Reading an antibody interface on a YbjN domain-containing protein

The binder covers a surface of mixed character on its target, a YbjN domain-containing protein from Geodermatophilaceae. One helix offers acidic Glu96, Asp97 and Glu100 beside small Ser93 and Ala94. Neighboring strands supply oily Ile77 and Ile79, along with His60 and basic Arg63. Loops at the edges add Arg62, Ile83 and a stretch from Asp124 to Arg129 that mixes both charges.

Target sequence: MNAQGPSDHVRELVESFLAANDLRSAVGVTYGRTSDGDDLISIQPRAEGAADLVLRITVHGRRYTVYVFVAGETRPIEIAGPINVNADPPRRSADEDLLEVLQLVVKGEVFDEVDEEGSVLGTDVPDPRTAGGSVESTEHRRWYKPWS

The binder is an antibody Fv. Its residues carry the prefix H: (heavy chain) or L: (light chain) and are numbered sequentially along each chain; residues without a prefix belong to the target. A model scores every interface in the computer, so structures and outcomes alike are calculated, not measured.

Starting design, the first reference: VH: EVKLHQSGAELVNPGASVKISCKAPGYGSYYYVMEWVKQRPGHGLEWIGEIYTSRGETNYNEKFKDKATFTADTSSNTAYMQLSSLTSDDSAVYYCAKDDFAYWGQGTTVTVSS VL: DIELTQSPSSMYASLGERVTITCKASQDVGEFVNWFQQKPGKSPKTLIYHTSKLEDGVPSRFSGSGSGQDYSLIISSLEFEDMGIYYCLQSQDDPLTFGGGTKLELK

Predicted complex (target, then binder):
Amino acid sequence: MNAQGPSDHVRELVESFLAANDLRSAVGVTYGRTSDGDDLISIQPRAEGAADLVLRITVHGRRYTVYVFVAGETRPIEIAGPINVNADPPRRSADEDLLEVLQLVVKGEVFDEVDEEGSVLGTDVPDPRTAGGSVESTEHRRWYKPWS
Amino acid sequence: EVKLHQSGAELVNPGASVKISCKAPGYGSYYYVMEWVKQRPGHGLEWIGEIYTSRGETNYNEKFKDKATFTADTSSNTAYMQLSSLTSDDSAVYYCAKDDFAYWGQGTTVTVSS
Amino acid sequence: DIELTQSPSSMYASLGERVTITCKASQDVGEFVNWFQQKPGKSPKTLIYHTSKLEDGVPSRFSGSGSGQDYSLIISSLEFEDMGIYYCLQSQDDPLTFGGGTKLELK
Repeated sequence: MNAQGPSDHVRELVESFLAANDLRSAVGVTYGRTSDGDDLISIQPRAEGAADLVLRITVHGRRYTVYVFVAGETRPIEIAGPINVNADPPRRSADEDLLEVLQLVVKGEVFDEVDEEGSVLGTDVPDPRTAGGSVESTEHRRWYKPWS
Repeated sequence: EVKLHQSGAELVNPGASVKISCKAPGYGSYYYVMEWVKQRPGHGLEWIGEIYTSRGETNYNEKFKDKATFTADTSSNTAYMQLSSLTSDDSAVYYCAKDDFAYWGQGTTVTVSS
Repeated sequence: DIELTQSPSSMYASLGERVTITCKASQDVGEFVNWFQQKPGKSPKTLIYHTSKLEDGVPSRFSGSGSGQDYSLIISSLEFEDMGIYYCLQSQDDPLTFGGGTKLELK
């Protein structure tokens, strides 16, 4: 076991999540790297109408950030954790936050907010800690499908 | 497009407390880190600390550990900093910042009267 | 705490001049250095993150470089709007620390 960097930790967490939920055959997973050297994990569900995920892992000295891009949304969900993968909280909190986002996306709890003309204003997930706590400023939400 | 909105200026008595708010826009994640920074005239910039807003976990500069308290309200996408036991040394402009300082609030001036 | 020493503390420069501002850390900061510009009465504005990466919307005349303990911000051709105070920040270790600033004034 190497003293793994954040990217290896996130990859292991994603792969364990897919296995635990019997989703390995329901998605395609690809690994890549940006021109700036950040690692990418792309998770493409095979189900039509389901939201895909792209995770970008950026290291910031004493922290790393997982930028979670849901369904091509350009404003990612940002989840930060300590660079030392063996650290106590907040590493555990970052793992829990990432797993919460993954669970929402897998269940199809992803929506587009649209204006009166049908143009997409943004894509988001519900806040898991409040009932209906997502943005409710628009009249229309269009929901994505589950991964399975 | 990302703009952090801070609460307005405060004029307060010594020994009082003040609570500064910093509201992030309604789009995006509830899983972010908010940084807090102090600027006094002639003293440059000092990092106060940060809050991981999803679960309320905090990381304080030891210098400010007994002065500042961070909280967050994920339902309103707002982070807060409370400063306690104010003295004249606490008179400053306070900023919030997000995404490794890519976005800054407009600043909140706190003036502790003599 | 990691100390960041900026040089010079203030300077005068002419329009079109190449300007270099340095930031020396008291220990290796692993290229986790940001640069900010602050104009009077305004919040800081990020120019450069991670030593050399240009923040969106920042003019290409700004660049950054460095490694280990020695970092620089470069303005290739000074414009009037570039007047202000420049700060570096290290984010390698807690507490995060800023340089003392460099005031850039028009000659």

Variant 1. H:Gly28Phe + H:Tyr32Ser changes two residues of the first heavy-chain loop, CDR-H1. In the reference, H:Gly28 only grazes Asp124 and H:Tyr32 only grazes Glu78. What happens when one position gains a ring and the other loses one? Result: the pair is predicted to be deleterious, and the reference stays. The model gives no trustworthy pose, so there are no new contacts to read. The old contacts are too slight to explain the outcome, and the two mutations cannot be separated.

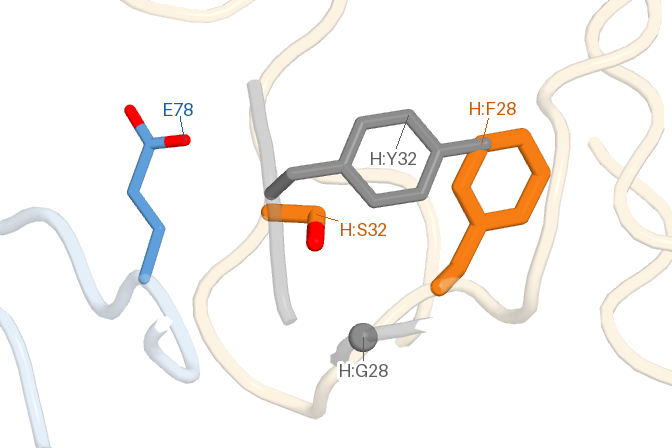
H:Gly28Phe + H:Tyr32Ser laid onto the earlier design's pose, near target Glu78, with old side chains gray, new ones orange and target residues blue. In every panel, a dashed line is a polar contact in that particular model; the text goes by what most predictions agree on, which may be fewer bonds.

Variant 2. H:Tyr30 in CDR-H1 rests against Asp127. H:Arg55 in CDR-H2 lies along Ser93 and forms salt bridges with Glu96, Asp97 and Glu100. How does the interface respond to H:Tyr30Ser + H:Arg55Asn? Result: this double change is predicted to be deleterious and is dropped. No reliable pose comes with it. Asparagine has no charge to offer the acidic helix, which probably matters, though the loss of the tyrosine may contribute too.

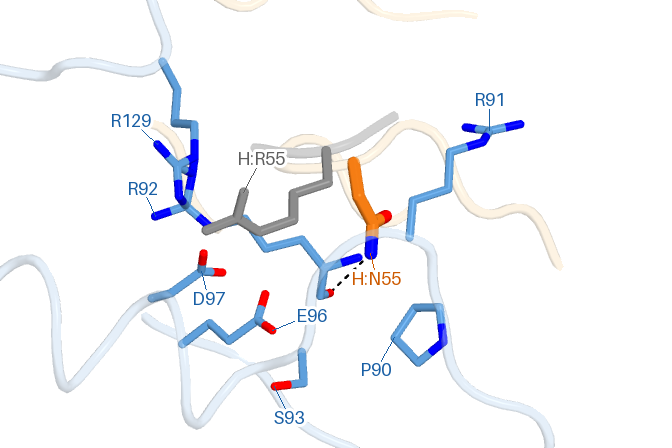
H:Arg55Asn, drawn with target residues Ser93, Glu96, Asp97 and Arg129 among its neighbors.

Variant 3. H:Glu50, in CDR-H2, makes salt bridges with Arg62 and Arg63, while L:Ser91, in CDR-L3, lightly touches His60, Gly61 and Arg62. Would H:Glu50Lys + L:Ser91Leu suit this basic corner? Result: the model expects not; the combination is predicted to be deleterious, and the reference is unchanged. Its pose is too uncertain to interpret. Lysine would bring positive charge toward two arginines, a likely source of trouble, but the leucine could share the blame.

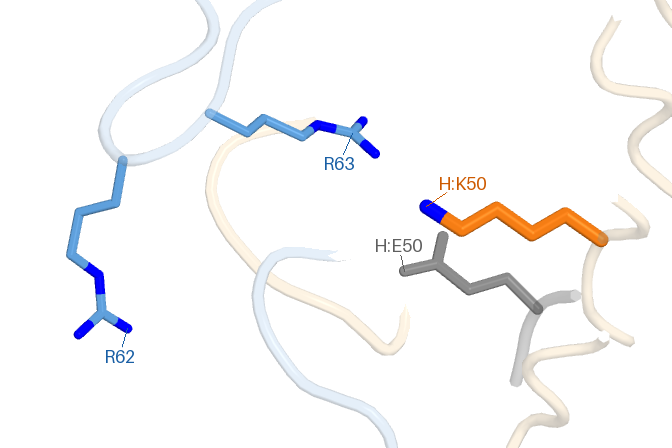
H:Glu50Lys, drawn with target residues Arg62 and Arg63.

Variant 4. H:Ser54 in CDR-H2 hydrogen-bonds to Asp97, and its backbone does the same with Arg129. H:Ser54Gln keeps a polar side chain but makes it longer. Is polarity enough? Result: the mutation is predicted to be deleterious, so serine remains. With no dependable pose, the new contacts are unknown. Since glutamine can also hydrogen-bond, its extra size is the likelier problem.

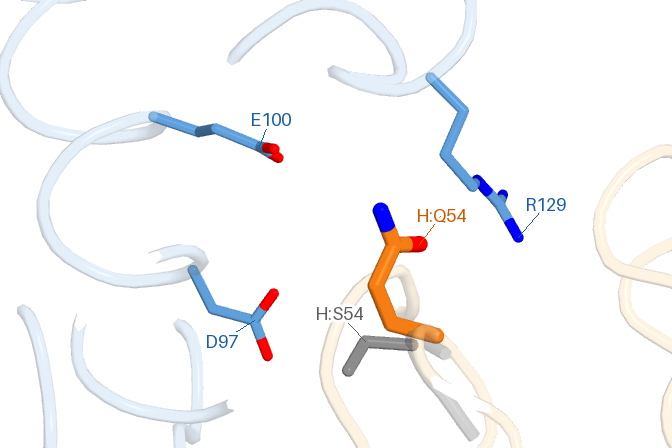
H:Ser54Gln, drawn with target residues Asp97, Glu100 and Arg129.

Variant 5. H:Tyr30Arg + L:Leu96Arg introduces two positive charges. The tyrosine packs against Asp127; the leucine, in CDR-L3, packs against Arg62. Can the surface accept both? Result: the pair is predicted to be strongly beneficial, and both mutations enter the reference. H:Arg30 now forms salt bridges with Asp124 and Asp127 and hydrogen-bonds to the backbone of Val125, despite sitting close to Arg129. L:Arg96 packs on Arg63, a neighbor of like charge. Elsewhere, L:Asp94 gains a salt bridge with Arg63, L:Lys53 gains a hydrogen bond to the backbone of Asp36, and H:Tyr31 loses its bond to Glu100. The acidic partners of H:Arg30 offer a plausible reason, but no variant isolates either arginine.

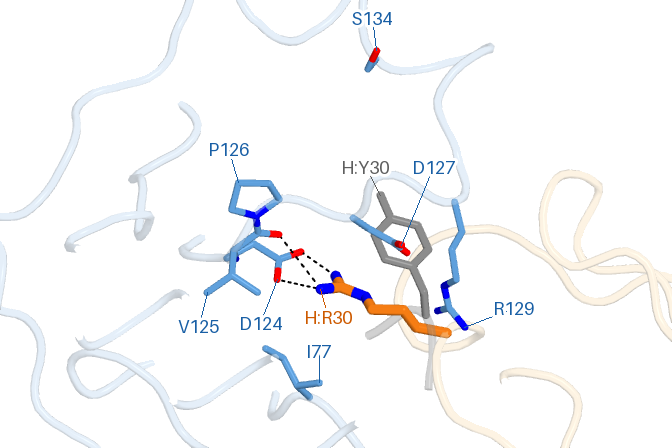
H:Tyr30Arg, drawn with target residues Asp124, Val125, Asp127 and Arg129 among its neighbors.

Variant 6. In the updated reference, H:Glu50 pairs with Arg63 and packs on Pro82. H:Glu50Lys now appears alone, without the light-chain change that accompanied it earlier. What does it do by itself? Result: the single mutation is predicted to be strongly deleterious, and glutamate is kept. Again the model settles on no convincing pose. Repulsion between lysine and Arg63 is a reasonable inference, and here no second mutation clouds it.

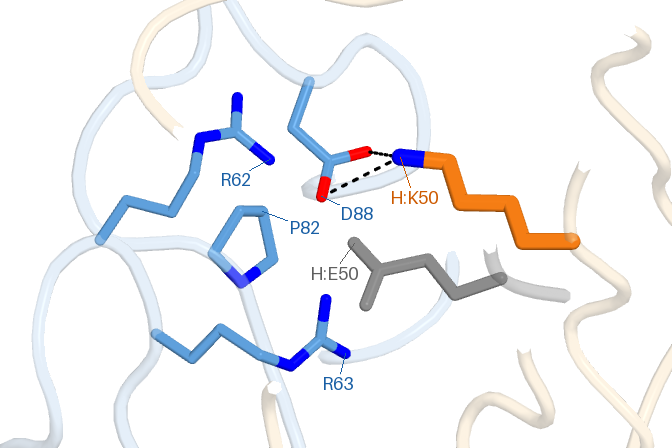
H:Glu50Lys in the updated reference, drawn with target residues Arg62, Arg63, Pro82 and Asp88.

Variant 7. H:Ser54 still hydrogen-bonds to Asp97. H:Ser54Asp is a modest change in size but adds a negative charge. Does the position tolerate it? Result: it is predicted to be strongly deleterious, and the reference keeps its serine. No pose is firm enough to show new contacts. An aspartate facing Asp97 would probably be repelled.

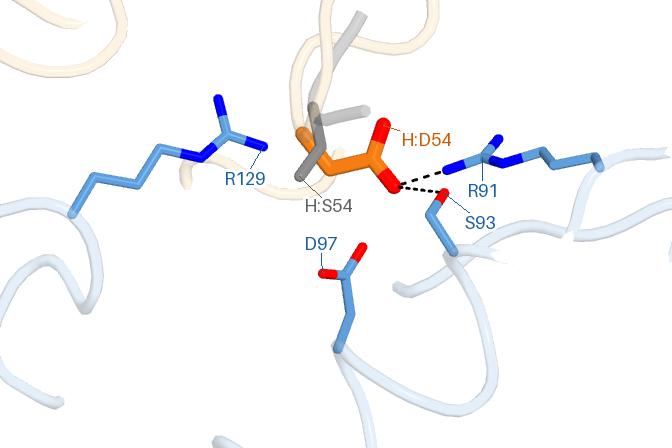
H:Ser54Asp, drawn with target residues Arg91, Ser93, Asp97 and Arg129.

Variant 8. H:Tyr52, in CDR-H2, packs across Ala80, Pro82, Ser93, Ala94 and Asp97, and hydrogen-bonds to Asp97. H:Tyr52Val leaves a smaller, purely oily side chain. Is that sufficient? Result: a deleterious effect is predicted, so tyrosine stays. Valine makes only slight contact with Asp97. H:Tyr31 gains a hydrogen bond to Glu100, but L:Lys53 loses its bond to Asp36 and L:Asp94 its salt bridge with Arg63. The likely cause is that valine lacks both the tyrosine's reach and its hydroxyl.

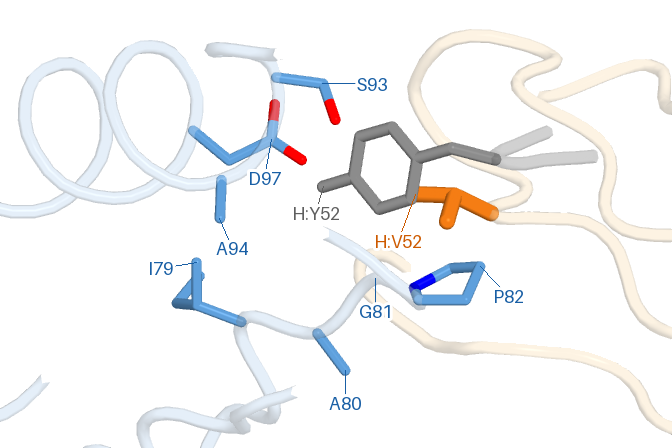
H:Tyr52Val, drawn with target residues Ala80, Pro82, Ser93, Ala94 and Asp97 among its neighbors.

Variant 9. H:Glu35Met + H:Arg55Thr removes two charges. H:Glu35, in CDR-H1, has no steady contact with the target, whereas H:Arg55 packs on Ser93 and Glu96 and forms salt bridges with Glu96, Asp97 and Glu100. How much do these charges matter? Result: their joint removal is predicted to be strongly deleterious, and neither mutation is kept. The model cannot place the variant with confidence. Losing the arginine's acidic partners is the more visible cost, although the methionine's share remains unknown.

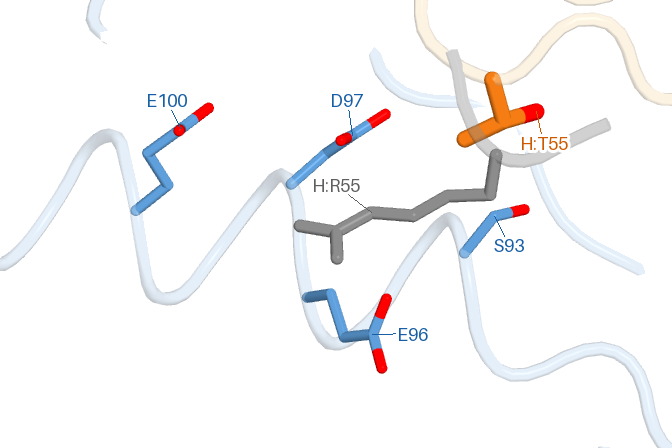
H:Arg55Thr, drawn with target residues Ser93, Glu96, Asp97 and Glu100.

Variant 10. H:Asp100, in CDR-H3, packs on His60 and hydrogen-bonds to it. H:Asp100Glu retains the charge on a slightly longer side chain. Does such a small extension matter? Result: the mutation is predicted to be beneficial and joins the reference. H:Glu100 still packs on His60, but the hydrogen bond is no longer seen. Meanwhile H:Glu57 gains a hydrogen bond to the backbone of Arg92, and the backbone of L:Gln92 gains one to Arg62. These distant gains may help, but the local contacts do not explain the improvement.

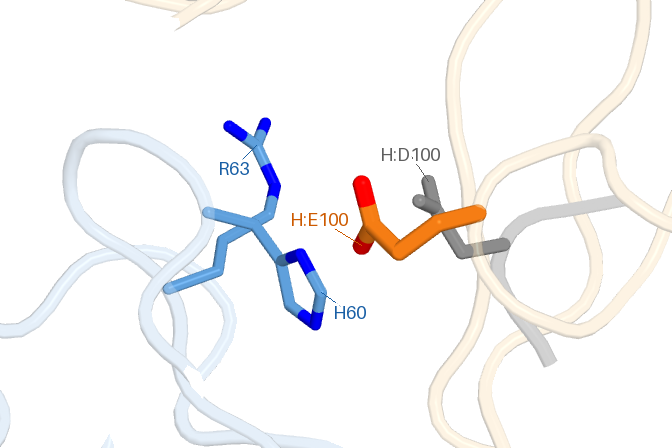
H:Asp100Glu, drawn with target residues His60 and Arg63.

Variant 11. H:Ser29, in CDR-H1, hydrogen-bonds to Glu78. H:Ser29Ile swaps the small polar residue for a larger oily one. Which does this spot prefer? Result: isoleucine is predicted to be deleterious here, and serine is retained. The new side chain finds no steady contact with the target. It cannot replace the hydrogen bond to charged Glu78, which is the probable reason.

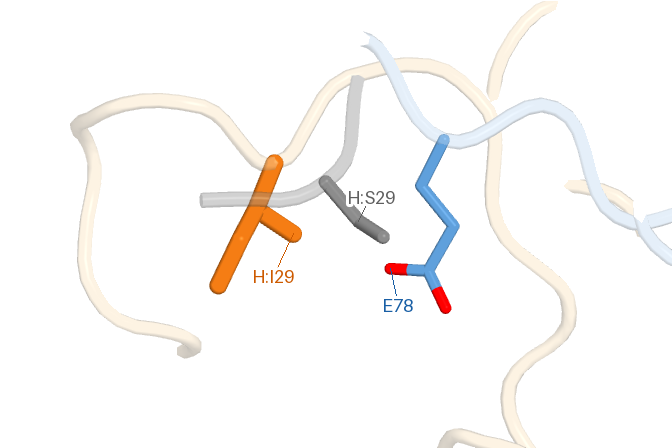
H:Ser29Ile, drawn with target residue Glu78.

Variant 12. H:Tyr31, in CDR-H1, packs on Ile77, Ile79, Asp97 and Val101, and shares a backbone-to-backbone hydrogen bond with Ala80. Can the much smaller side chain of H:Tyr31Thr hold this ground? Result: the mutation is predicted to be strongly deleterious and is not adopted. Threonine makes only faint contact with Glu78, Ile79 and Asp97. Nearby, H:Tyr52 loses its packing on Ser93 and Ala94. The simplest inference is that threonine is too small to cover the oily patch.

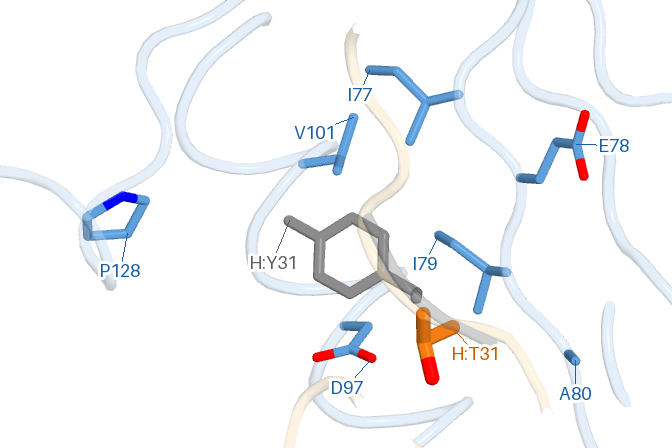
H:Tyr31Thr, drawn with target residues Ile77, Ile79, Ala80, Asp97 and Val101 among its neighbors.

Variant 13. H:Glu50 holds a salt bridge with Arg63. H:Glu50Gly removes the side chain altogether. What follows when charge and bulk both disappear? Result: this mutation is predicted to be beneficial, and glycine enters the reference. H:Gly50 itself barely meets Ile83, but H:Glu35 now forms a salt bridge with Arg63, while H:Glu57 packs on Ile83 and hydrogen-bonds to the backbone of Ser93. Some contacts go: H:Ser29 to Glu78, H:Arg30 against Arg129, and H:Tyr52 against Ala80. Perhaps the smaller residue makes room for H:Glu35 to take over the pairing.

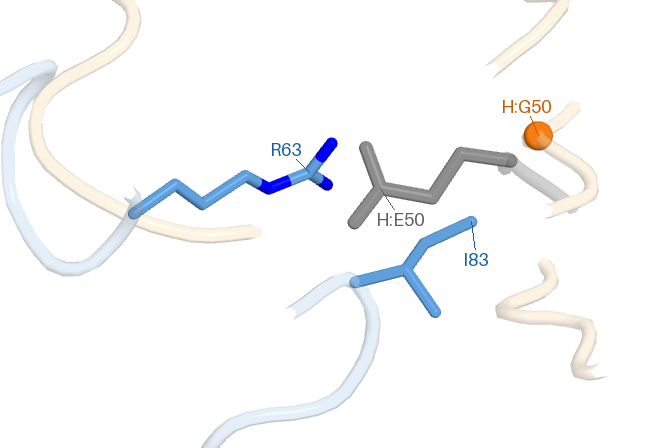
H:Glu50Gly, drawn with target residues Arg63 and Ile83.

Variant 14. H:Tyr32Phe + H:Tyr52Thr alters two tyrosines. H:Tyr32 scarcely touches Ala80; H:Tyr52 packs on Ser93, Ala94 and Asp97 and hydrogen-bonds to Asp97. Can the interface spare them? Result: the pair is predicted to be deleterious, and the reference stands. H:Phe32 packs on Glu78 and H:Thr52 on Ile83. H:Lys98 gains a salt bridge with Glu78, but H:Arg55 loses one with Glu100, and H:Glu57 loses its bond to the backbone of Ser93. Threonine's smaller surface is a likely factor, in keeping with the valine result, though the phenylalanine's part is unresolved.

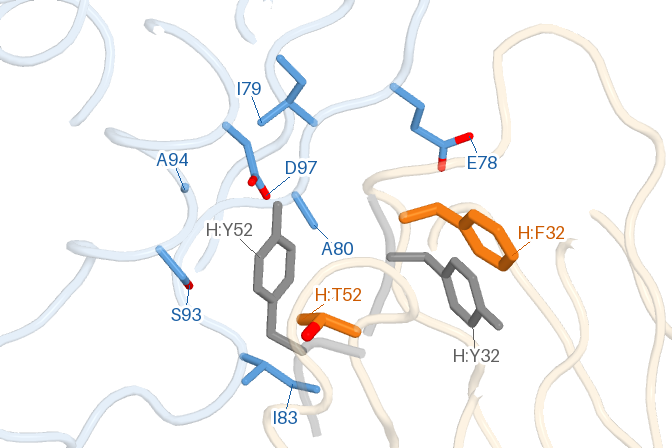
H:Tyr32Phe + H:Tyr52Thr, drawn with target residues Glu78, Ile83, Ser93, Ala94 and Asp97 among their neighbors.

The best design overall is therefore the reference left by variant 13. It carries H:Tyr30Arg, L:Leu96Arg, H:Asp100Glu and H:Glu50Gly, and is predicted to be strongly beneficial relative to the start.

Final design: VH: EVKLHQSGAELVNPGASVKISCKAPGYGSRYYVMEWVKQRPGHGLEWIGGIYTSRGETNYNEKFKDKATFTADTSSNTAYMQLSSLTSDDSAVYYCAKDEFAYWGQGTTVTVSS VL: DIELTQSPSSMYASLGERVTITCKASQDVGEFVNWFQQKPGKSPKTLIYHTSKLEDGVPSRFSGSGSGQDYSLIISSLEFEDMGIYYCLQSQDDPRTFGGGTKLELK

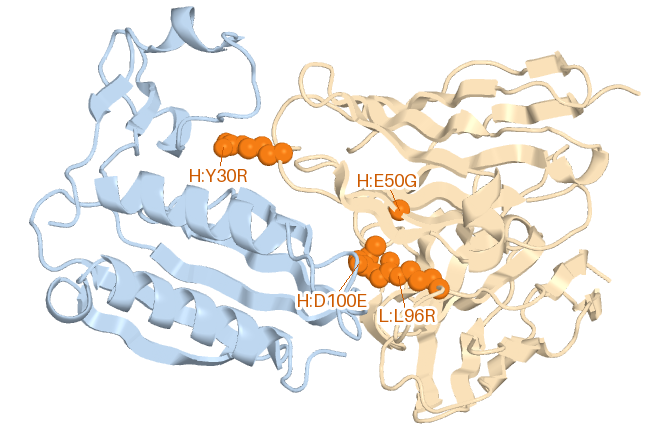
The whole final complex, with the target pale blue, the binder pale orange and the side chains that differ from the start shown as orange spheres.

What this target wants from a binder

The predictions favor matching the acidic helix with positive charge and small polar groups. Arginine at H:55 meets Glu96, Asp97 and Glu100; both variants that remove it fare worse, though each carries a second mutation. At H:54, serine is preferred to longer glutamine or charged aspartate. Arginine at H:30 suits Asp124 and Asp127, with credit shared with L:Arg96.

Large aromatic side chains appear to carry the middle. Tyrosine at H:31 covers Ile77, Ile79 and Val101, and tyrosine at H:52 spans Ser93, Ala94 and Asp97. Smaller replacements are disfavored at both, with the clearest evidence from the single changes to threonine at H:31 and valine at H:52.

Around Arg63, the predictions favor acidic partners such as H:Glu35 and L:Asp94. Position H:50 accepts glutamate, does better with glycine and should avoid lysine. Glutamate is favored over aspartate at H:100, for reasons the contacts leave open. Serine is preferred to isoleucine at H:29, although its bond to Glu78 is not essential, since the final design lacks it. Whether any of these designs truly binds remains to be tested.